# Mutating a minibinder against a ChsH2 OB-fold protein

A methionine on a β-strand, flanked by other nonpolar side chains and by loops bearing aromatic and basic residues, marked the site studied here. The target was a ChsH2 C-terminal OB-fold domain-containing protein from a Betaproteobacteria bacterium, and the binder was a helical miniprotein of 69 residues.

Target sequence: MSDLMQQSPLGVYYEHCKKGELAYQVCTDDNTPVFYPRAVAPGTGSARLEWRVSKGLGTVYATTVMHYRNEPPLNVALIDLDEGFRMMSRVEDIDPMDVKIGMRVKVRIHPGDDKLPPYPVFTPLLHKEGSPQGGGGGEGRSK

Starting binder: QYANLSDEEAAEVAREIFARNGVDVDALLSRDDEQSEGVRNLFRAFIEALKEGDEDLMEQLIPFFRSLQ

A model of the two together, with the target as the first chain:
């Protein structure tokens, strides 16, 4: 990120997306995550924000299906990332009607199009990481 | 400033915020279709965001609700 000092926080966020990464910020004064990209932490006004890359693992907190007359239905979901921040997105690679609260998901960067830069979406977490996540995988075969 | 509101009080503030942004949220919440549970869940999430001062989530949710109309 050699020239990020002159980019807006949103620009930094999208540069990470172009690299296949979901970035978020942490206020170093209290170690709290901050999402969406900002110059100062909400509430306190602190500028002590550092960028981090999320592991991209999360849980569906809320979900709805959008129905349109002439188009397939679409999912909209709020995702709780394991790092402690929440974002609005959608879950793909699943029937929108089958997305449920509590479902484990993993980020994928959608490539965007000529109007939108790459941006995060989510997909169901399907195999060894598809078991219920109990706080950082403390009961995986390795610790 | 909203952290101590009851859910009913916070819902009234949320209705005012949505109305100022062109959203009739009562109409959306009264629907009885496949979207109803999800819309109620997202409205509840807006209430939580309001109480916590989570302006970024509120700013994401308002245009989404507007698009439902």
């Amino acid at each position: 990120m050699s020239d990020l000092m002159q980019q807006s926080p949103l620009g930094v966020y999208y540069e990470h997306c172009k690299k296949g990464e979901l970035a978020y910020q942490v206020c170093t004064d209290d170690n709290t995550p901050v999402f969406y990209p900002r110059a100062v932490a909400p509430g306190t006004g602190s500028a002590r924000l550092e960028w981090r890359v999320s592991k991209g693992l999360g849980t569906v907190y809320a979900t709805t299906v959008m129905h349109y007359r002439n188009e397939p239905p679409l999912n909209v979901a709020l995702i709780d990332l394991d790092e402690g921040f929440r974002m609005m997105s959608r879950v793909e690679d699943i029937d929108p009607m089958d997305v449920k609260i509590g479902m484990r998901v993993k980020v994928r960067i959608h490539p965007g199009d000529d109007k939108l830069p790459p941006y995060p979406v989510f997909t169901p977490l399907l195999h060894k990481e598809g078991s219920p996540q109990g706080g950082g995988g403390g009961e995986g075969r390795s610790k | 400033q909203y952290a101590n509101l009851s859910d009913e009080e916070a819902a009234e503030v949320a209705r005012e915020i949505f109305a100022r942004n062109g959203v009739d949220v009562d109409a959306l919440l009264s629907r009885d279709d496949e979207q109803s549970e999800g819309v109620r869940n997202l409205f509840r999430a807006f209430i939580e965001a309001l109480k916590e001062g989570d302006e970024d989530l509120m700013e994401q949710l308002i245009p989404f609700f507007r698009s439902l109309q």

At the outset, the binder's helices 3 and 4 lay against the target's strands around that methionine, Met88. A binder loop reached target Val65 to His67, and binder Asp56 paired with target Arg38.

Nothing was measured in the laboratory: every structure and every effect was computed. Each variant was made from, and compared with, the best design so far, called the reference.

## p.Leu42Asp

The mutation p.Leu42Asp was predicted to weaken binding greatly and was discarded. Leu42, in binder helix 3, had rested on target Thr64 and Leu78, whereas the aspartate variant could not be placed reliably on the target. Burying a carboxylate costs it its surrounding water, a penalty that this largely nonpolar patch probably could not repay.

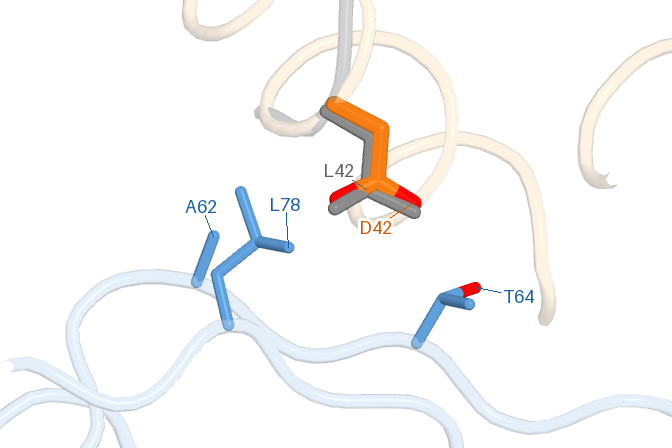
The p.Leu42Asp variant is laid onto the earlier pose, with the old side chain gray, the new one orange, and target Ala62, Thr64 and Leu78 blue. The close-ups each come from a single predicted structure, whose polar contacts are dashed; the text goes by what most predictions agree on, which may be fewer bonds.

## p.Leu61Met

Modelled against the target, p.Leu61Met gained affinity and became the reference. In binder helix 4, leucine had only grazed target Leu78 and Met88, but methionine packed against both, plausibly because its unbranched, flexible chain reached farther. Binder Leu57 and Gln60 also gained contact with target Met87, and binder Glu52 formed a hydrogen bond to target Tyr61.

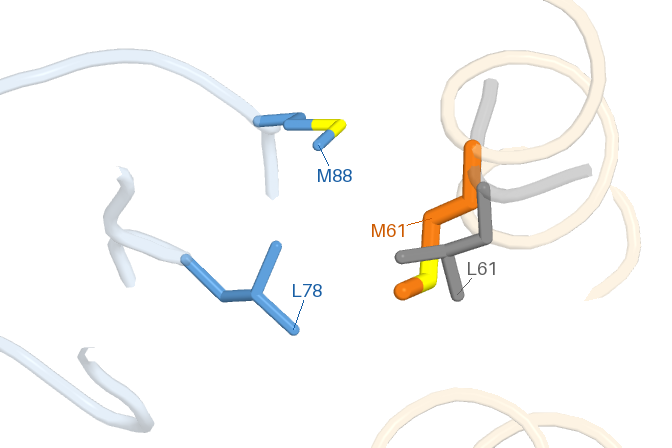
The p.Leu61Met mutation is shown with target Leu78 and Met88.

## p.Gln1Asn + p.Glu34Ile

In silico, this variant's affinity improved over the reference, and both mutations were carried forward. The binder's first residue made no lasting target contact in either form. In the binder loop, Ile34 retained the glutamate's packing on target His67, Tyr68 and Arg69, but gave up its salt bridge and hydrogen bond to Arg69. Those polar bonds thus seemed dispensable, although neither mutation could be credited separately.

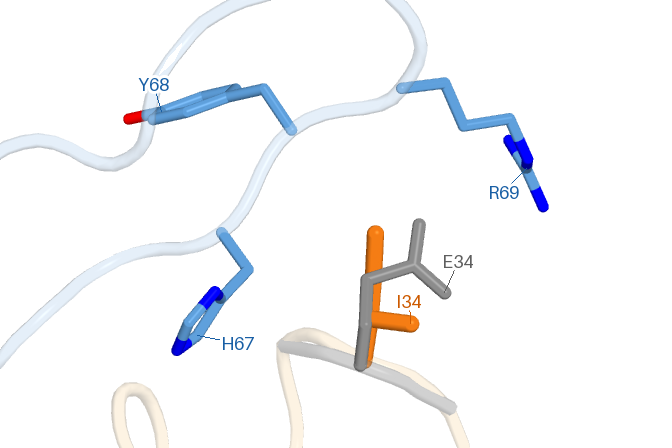
The p.Glu34Ile mutation is shown with target His67, Tyr68 and Arg69.

## p.Met61Tyr

The mutation p.Met61Tyr sharply weakened predicted binding and was dropped. The binder's tyrosine still touched target Met88 but lost Leu78. The pose shifted, and binder Ile34 and Gln35 lost packing along target Met66 to Tyr68. A rigid ring apparently fitted poorly where methionine could bend.

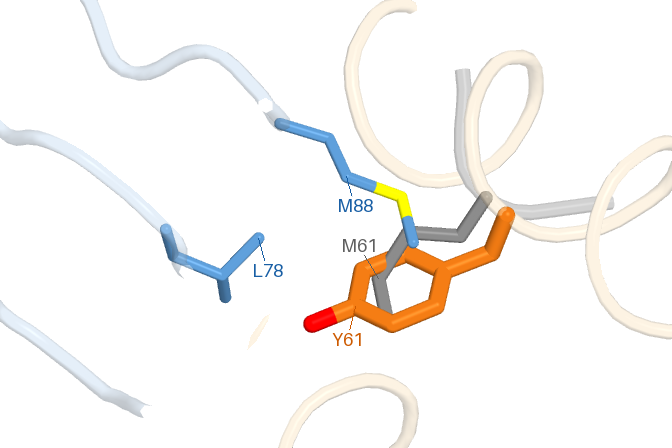
The p.Met61Tyr mutation is shown with target Leu78 and Met88.

## p.Asn1Asp + p.Val39Ala

This pair showed a large loss in modelled affinity and was set aside. Binder position 1 again stayed clear of the target. In helix 3, Val39 had brushed target Met66, while alanine brushed Thr63 and Thr64 instead, and binder Ile34 and Gln35 lost packing along target Met66 to Tyr68. Valine may have supported that loop, but the two mutations were not tested apart.

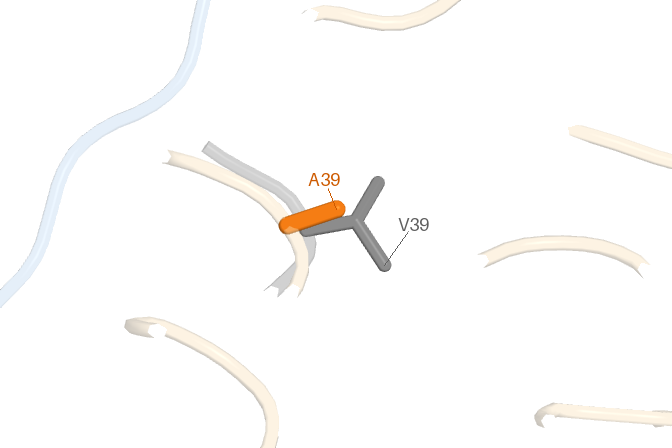
The p.Val39Ala mutation is shown with the old binder laid onto the new pose and no target residue near enough to draw.

## p.Ala45His

The computed affinity of p.Ala45His rose above that of the reference, which it replaced. Alanine in binder helix 3 had scarcely reached target Ala62 and Leu78; histidine packed on both, suggesting that its ring filled unused space.

The binder loop also changed its hold. Asp32 and Asp33 gained backbone hydrogen bonds with target Arg69, while Ile34 lost packing on target His67 and Gln35 on target Met66. Binder Asn41 likewise lost packing on target Thr64.

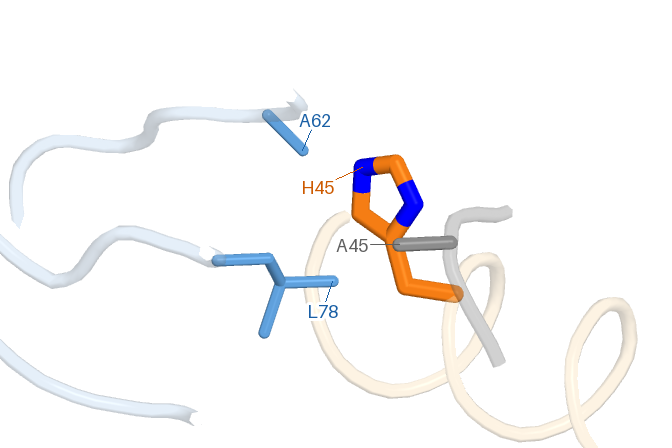
The p.Ala45His mutation is shown with target Ala62 and Leu78.

## p.Leu57Phe

The mutation p.Leu57Phe was predicted to weaken binding severely and was not kept. In binder helix 4, phenylalanine preserved leucine's contacts with target Leu78 and Arg86 and added Met88. However, neighboring binder Asp56 lost its hydrogen bond to the backbone of target Phe35. The ring may have been too bulky for the helix to seat properly, despite touching more of the target.

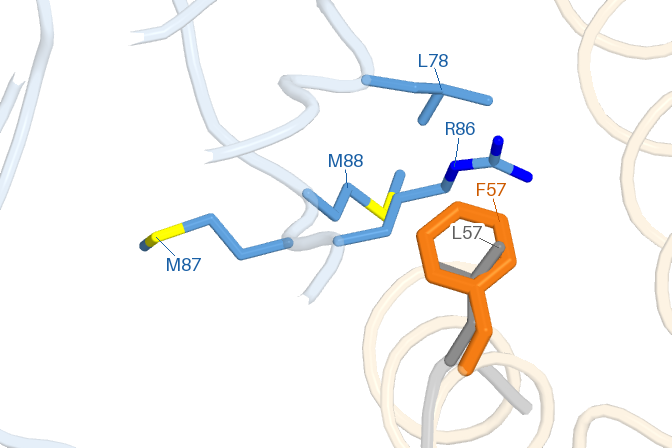
The p.Leu57Phe mutation is shown with target Leu78, Arg86, Met87 and Met88.

## p.Glu55Pro

Modelling of p.Glu55Pro gave essentially no change in affinity, so the reference stood. Binder Glu55 had lightly touched target Arg38, Pro42 and Gly43, and proline packed on Pro42. Proline usually disrupts a helix, but was probably tolerated here because it lay near the start of helix 4.

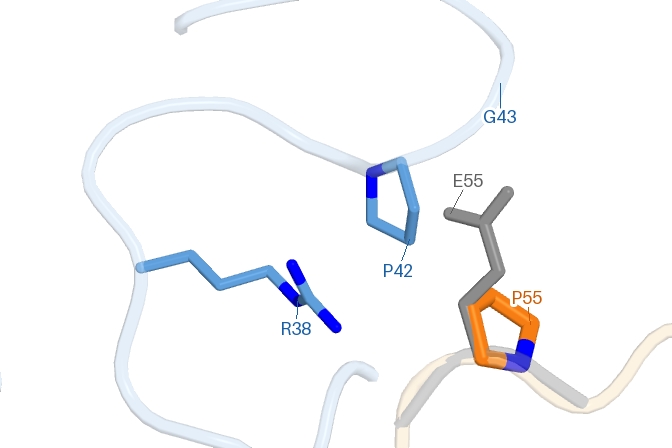
The p.Glu55Pro mutation is shown with target Arg38, Pro42 and Gly43.

## p.Glu48Lys + p.Phe64Leu

In silico, this variant's affinity fell far below the reference, and neither mutation was retained. Lys48 in binder helix 3 still hydrogen-bonded to target Tyr61, as glutamate had. In helix 4, Phe64 had covered target Val76 and Met88, but leucine reached only Met88. Binder Leu42 moved from target Met88 to Met66, and packing on target Arg69 and Arg86 was lost. This variant alone could not apportion the damage.

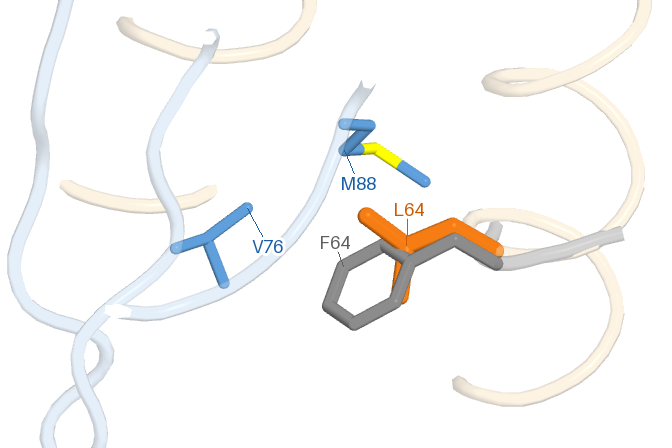
The p.Phe64Leu mutation of the double variant is shown with target Val76 and Met88.

## p.Glu48Val

The mutation p.Glu48Val left predicted binding about the same and was not adopted. Valine could not make the binder glutamate's hydrogen bond and only skimmed target Tyr61. That bond therefore appeared to contribute little, as is common where water can serve as an alternative partner.

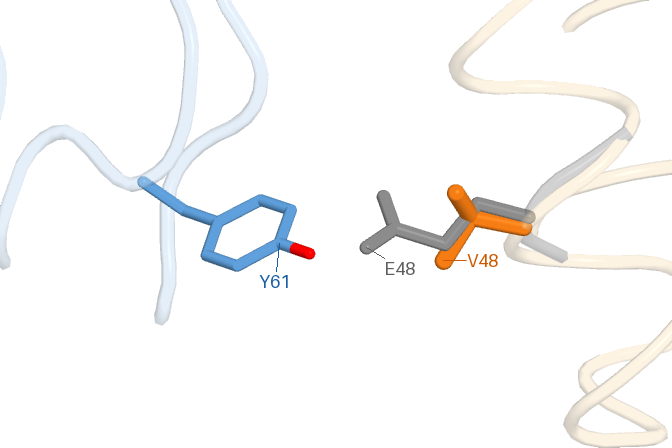
The p.Glu48Val mutation is shown with target Tyr61.

## p.Phe64Leu

Modelled alone, p.Phe64Leu brought a large loss in affinity and was rejected. Leucine contacted both target Val76 and Met88 this time, but binder Leu42 left target Thr64 and Met88 for Met66, and binder Asn41 exchanged its hydrogen bond to Thr64 for packing. The aromatic ring may therefore have helped to position helix 3. Its removal was enough to produce a large decline without p.Glu48Lys.

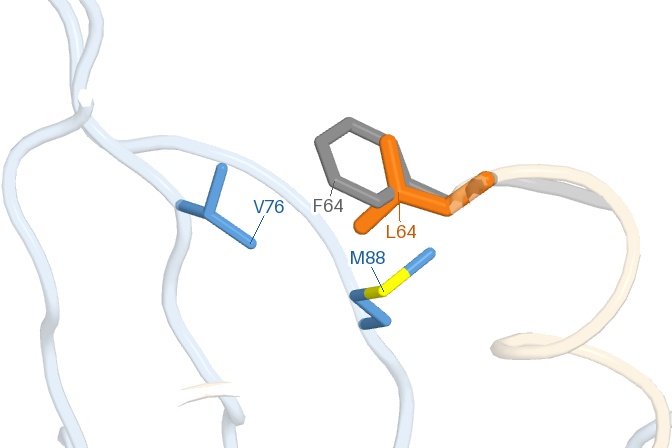
The single mutation p.Phe64Leu is shown with target Val76 and Met88.

## p.Asp32Glu

The computed affinity of p.Asp32Glu was on par with the reference, which remained in place. This binder loop residue lost its salt bridge to target Arg69 but kept its backbone hydrogen bond. The charge pair seemed to add little.

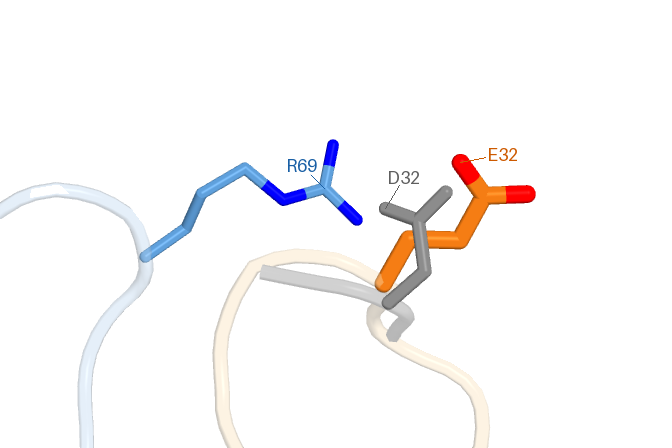
The p.Asp32Glu mutation is shown with target Arg69.

## p.Asn41Tyr + p.Gln60Asp

Together these mutations were predicted to weaken binding, and both were dropped. In binder helix 3, Tyr41 replaced a hydrogen bond to target Thr64 with packing on Ala62 to Thr64 and a bond to the Thr63 backbone. In helix 4, Gln60 had bonded to the backbones of target Phe35, Arg86 and Met88; of these bonds, aspartate kept only the last, and it also lost contact with Met87. A shorter side chain that cannot donate hydrogen bonds could explain the decline, but its effect was not isolated.

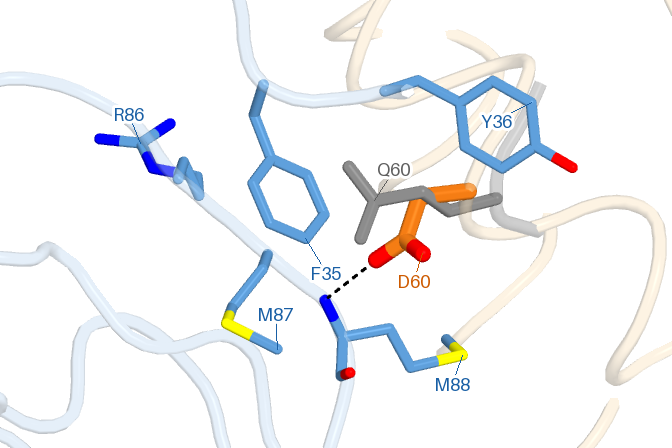
The p.Gln60Asp mutation is shown with target Phe35, Tyr36, Arg86, Met87 and Met88.

## p.Phe64Val

Variant p.Phe64Val lost modelled affinity and was not carried forward. The binder's valine touched target Met88 but missed Val76, and binder Leu42 again moved from target Met88 to Met66. This supported a role for the ring in organizing nearby packing, although the contacts did not explain why valine cost less than leucine.

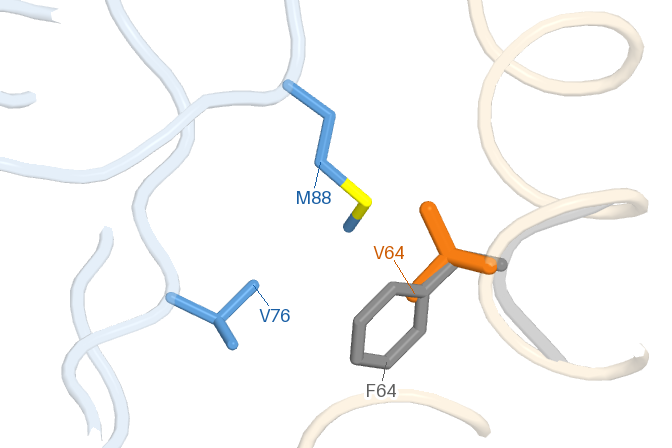
The p.Phe64Val mutation is shown with target Val76 and Met88.

## p.Ile34Leu + p.Leu42Phe

In silico, affinity declined steeply for this pair, and the reference was retained. Binder Leu34 contacted target His67, where isoleucine had contacted Tyr68. Binder Phe42 added target Ala77 and Leu78 to leucine's partners, Thr64, Val76 and Met88. Although new contacts appeared elsewhere, binder Asp32 and Asp33 lost their backbone bonds to target Arg69. Either mutation, or both, could have displaced the loop.

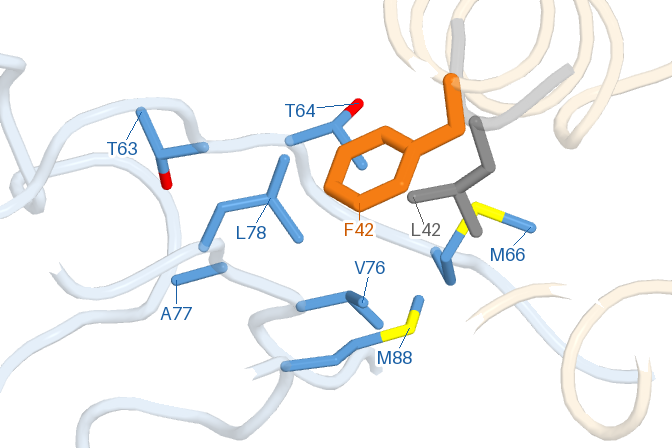
The p.Leu42Phe mutation is shown with target Thr63, Thr64, Met66, Val76, Ala77, Leu78 and Met88.

## p.Leu57Arg

The mutation p.Leu57Arg greatly weakened predicted binding and was discarded. The binder adopted a different pose, with arginine on target His67, away from leucine's partners Leu78 and Arg86. A long cation was probably unwelcome between a nonpolar side chain and another arginine. Together with p.Leu57Phe, this suggested a position suited to a compact hydrophobic residue.

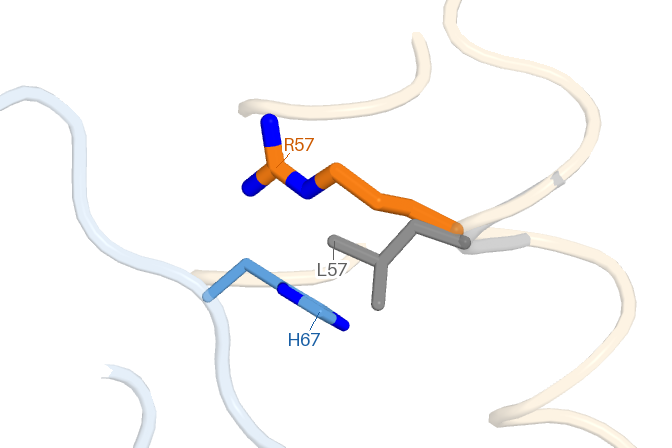
The p.Leu57Arg mutation is shown with target His67 and the old binder laid onto the new pose.

## p.Asp56Val

Modelled against the target, p.Asp56Val lost affinity and was set aside. Valine in binder helix 4 touched target Phe35 and Arg38, but lacked aspartate's hydrogen bond to the Phe35 backbone, its packing on Tyr36 and its salt bridge to Arg38. Binder Glu59 took over the salt bridge while leaving Tyr36, which apparently did not make up the difference.

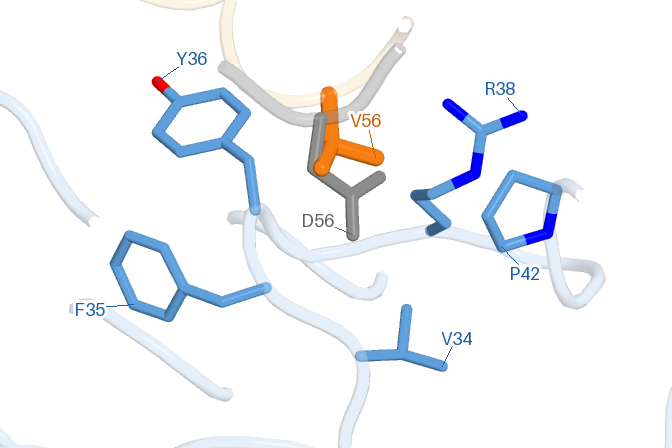
The p.Asp56Val mutation is shown with target Val34, Phe35, Tyr36, Arg38 and Pro42.

## p.Gln35Leu

The computed affinity of p.Gln35Leu roughly matched the reference, and glutamine was kept. Both binder residues packed on target His67 and formed a backbone-to-backbone hydrogen bond with it. Such a bond does not use the side chain, which probably explained the tolerance.

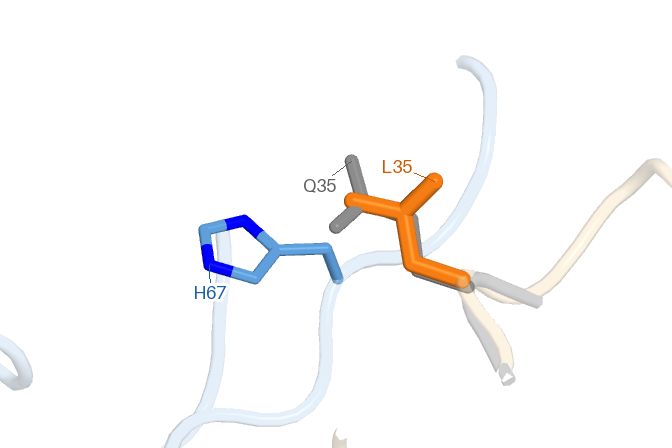
The p.Gln35Leu mutation is shown with target His67.

## p.Gln35Tyr + p.Asp56Val

This combination was predicted to weaken binding greatly and was rejected. Binder Tyr35 kept the contacts with target His67, added packing on Tyr68 and Arg69, and hydrogen-bonded to Arg69, while binder Val56 touched only target Phe35. The decline exceeded that of p.Asp56Val alone, so tyrosine appeared to add to the harm in this background, for reasons its contacts did not reveal.

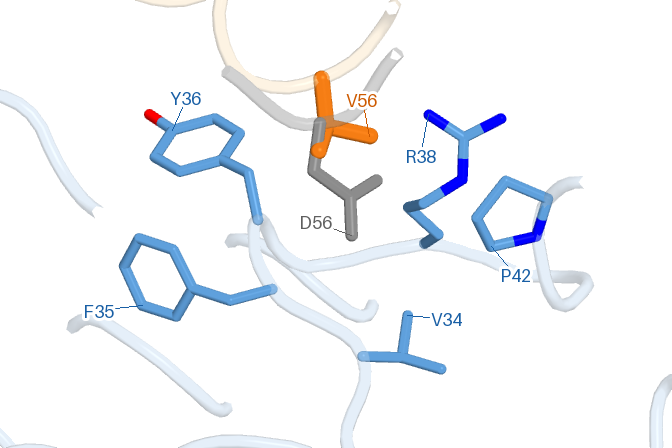
The p.Asp56Val mutation of the double variant is shown with target Val34, Phe35, Tyr36, Arg38 and Pro42.

## The final design

The best design carried p.Gln1Asn + p.Glu34Ile + p.Ala45His + p.Leu61Met. Its interface was modelled with confidence, and it was predicted to bind far better than the starting binder.

Final binder: NYANLSDEEAAEVAREIFARNGVDVDALLSRDDIQSEGVRNLFRHFIEALKEGDEDLMEQMIPFFRSLQ

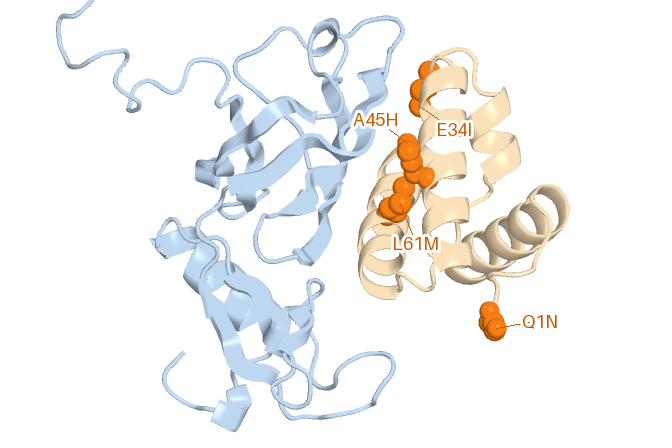
The final complex is shown with the target pale blue, the binder pale orange, and side chains that differ from the start as orange spheres.

## What the target wanted from a binder

The predictions favored closely fitted packing over target Val76, Leu78 and Met88. On the binder, this meant leucine at 42 and 57, flexible methionine at 61 and an aromatic ring at 64, with histidine at 45 reaching target Ala62 and Leu78.

Beside that patch, they favored binder Asp56, which engaged both the backbone of target Phe35 and the charge of Arg38. Binder Gln60 and the loop's backbone bonds to target His67 and Arg69 also seemed worth preserving, though that evidence came from double mutations. Binder positions 32, 35, 48 and 55 each tolerated a substitution without predicted gain.

The changes to avoid were aspartate at binder position 42, arginine at 57, aromatic rings at 57 or 61, smaller aliphatic residues at 64 and valine at 56. Added contacts helped the predictions only in some cases, and were a poor guide when they came at the expense of existing hydrogen bonds.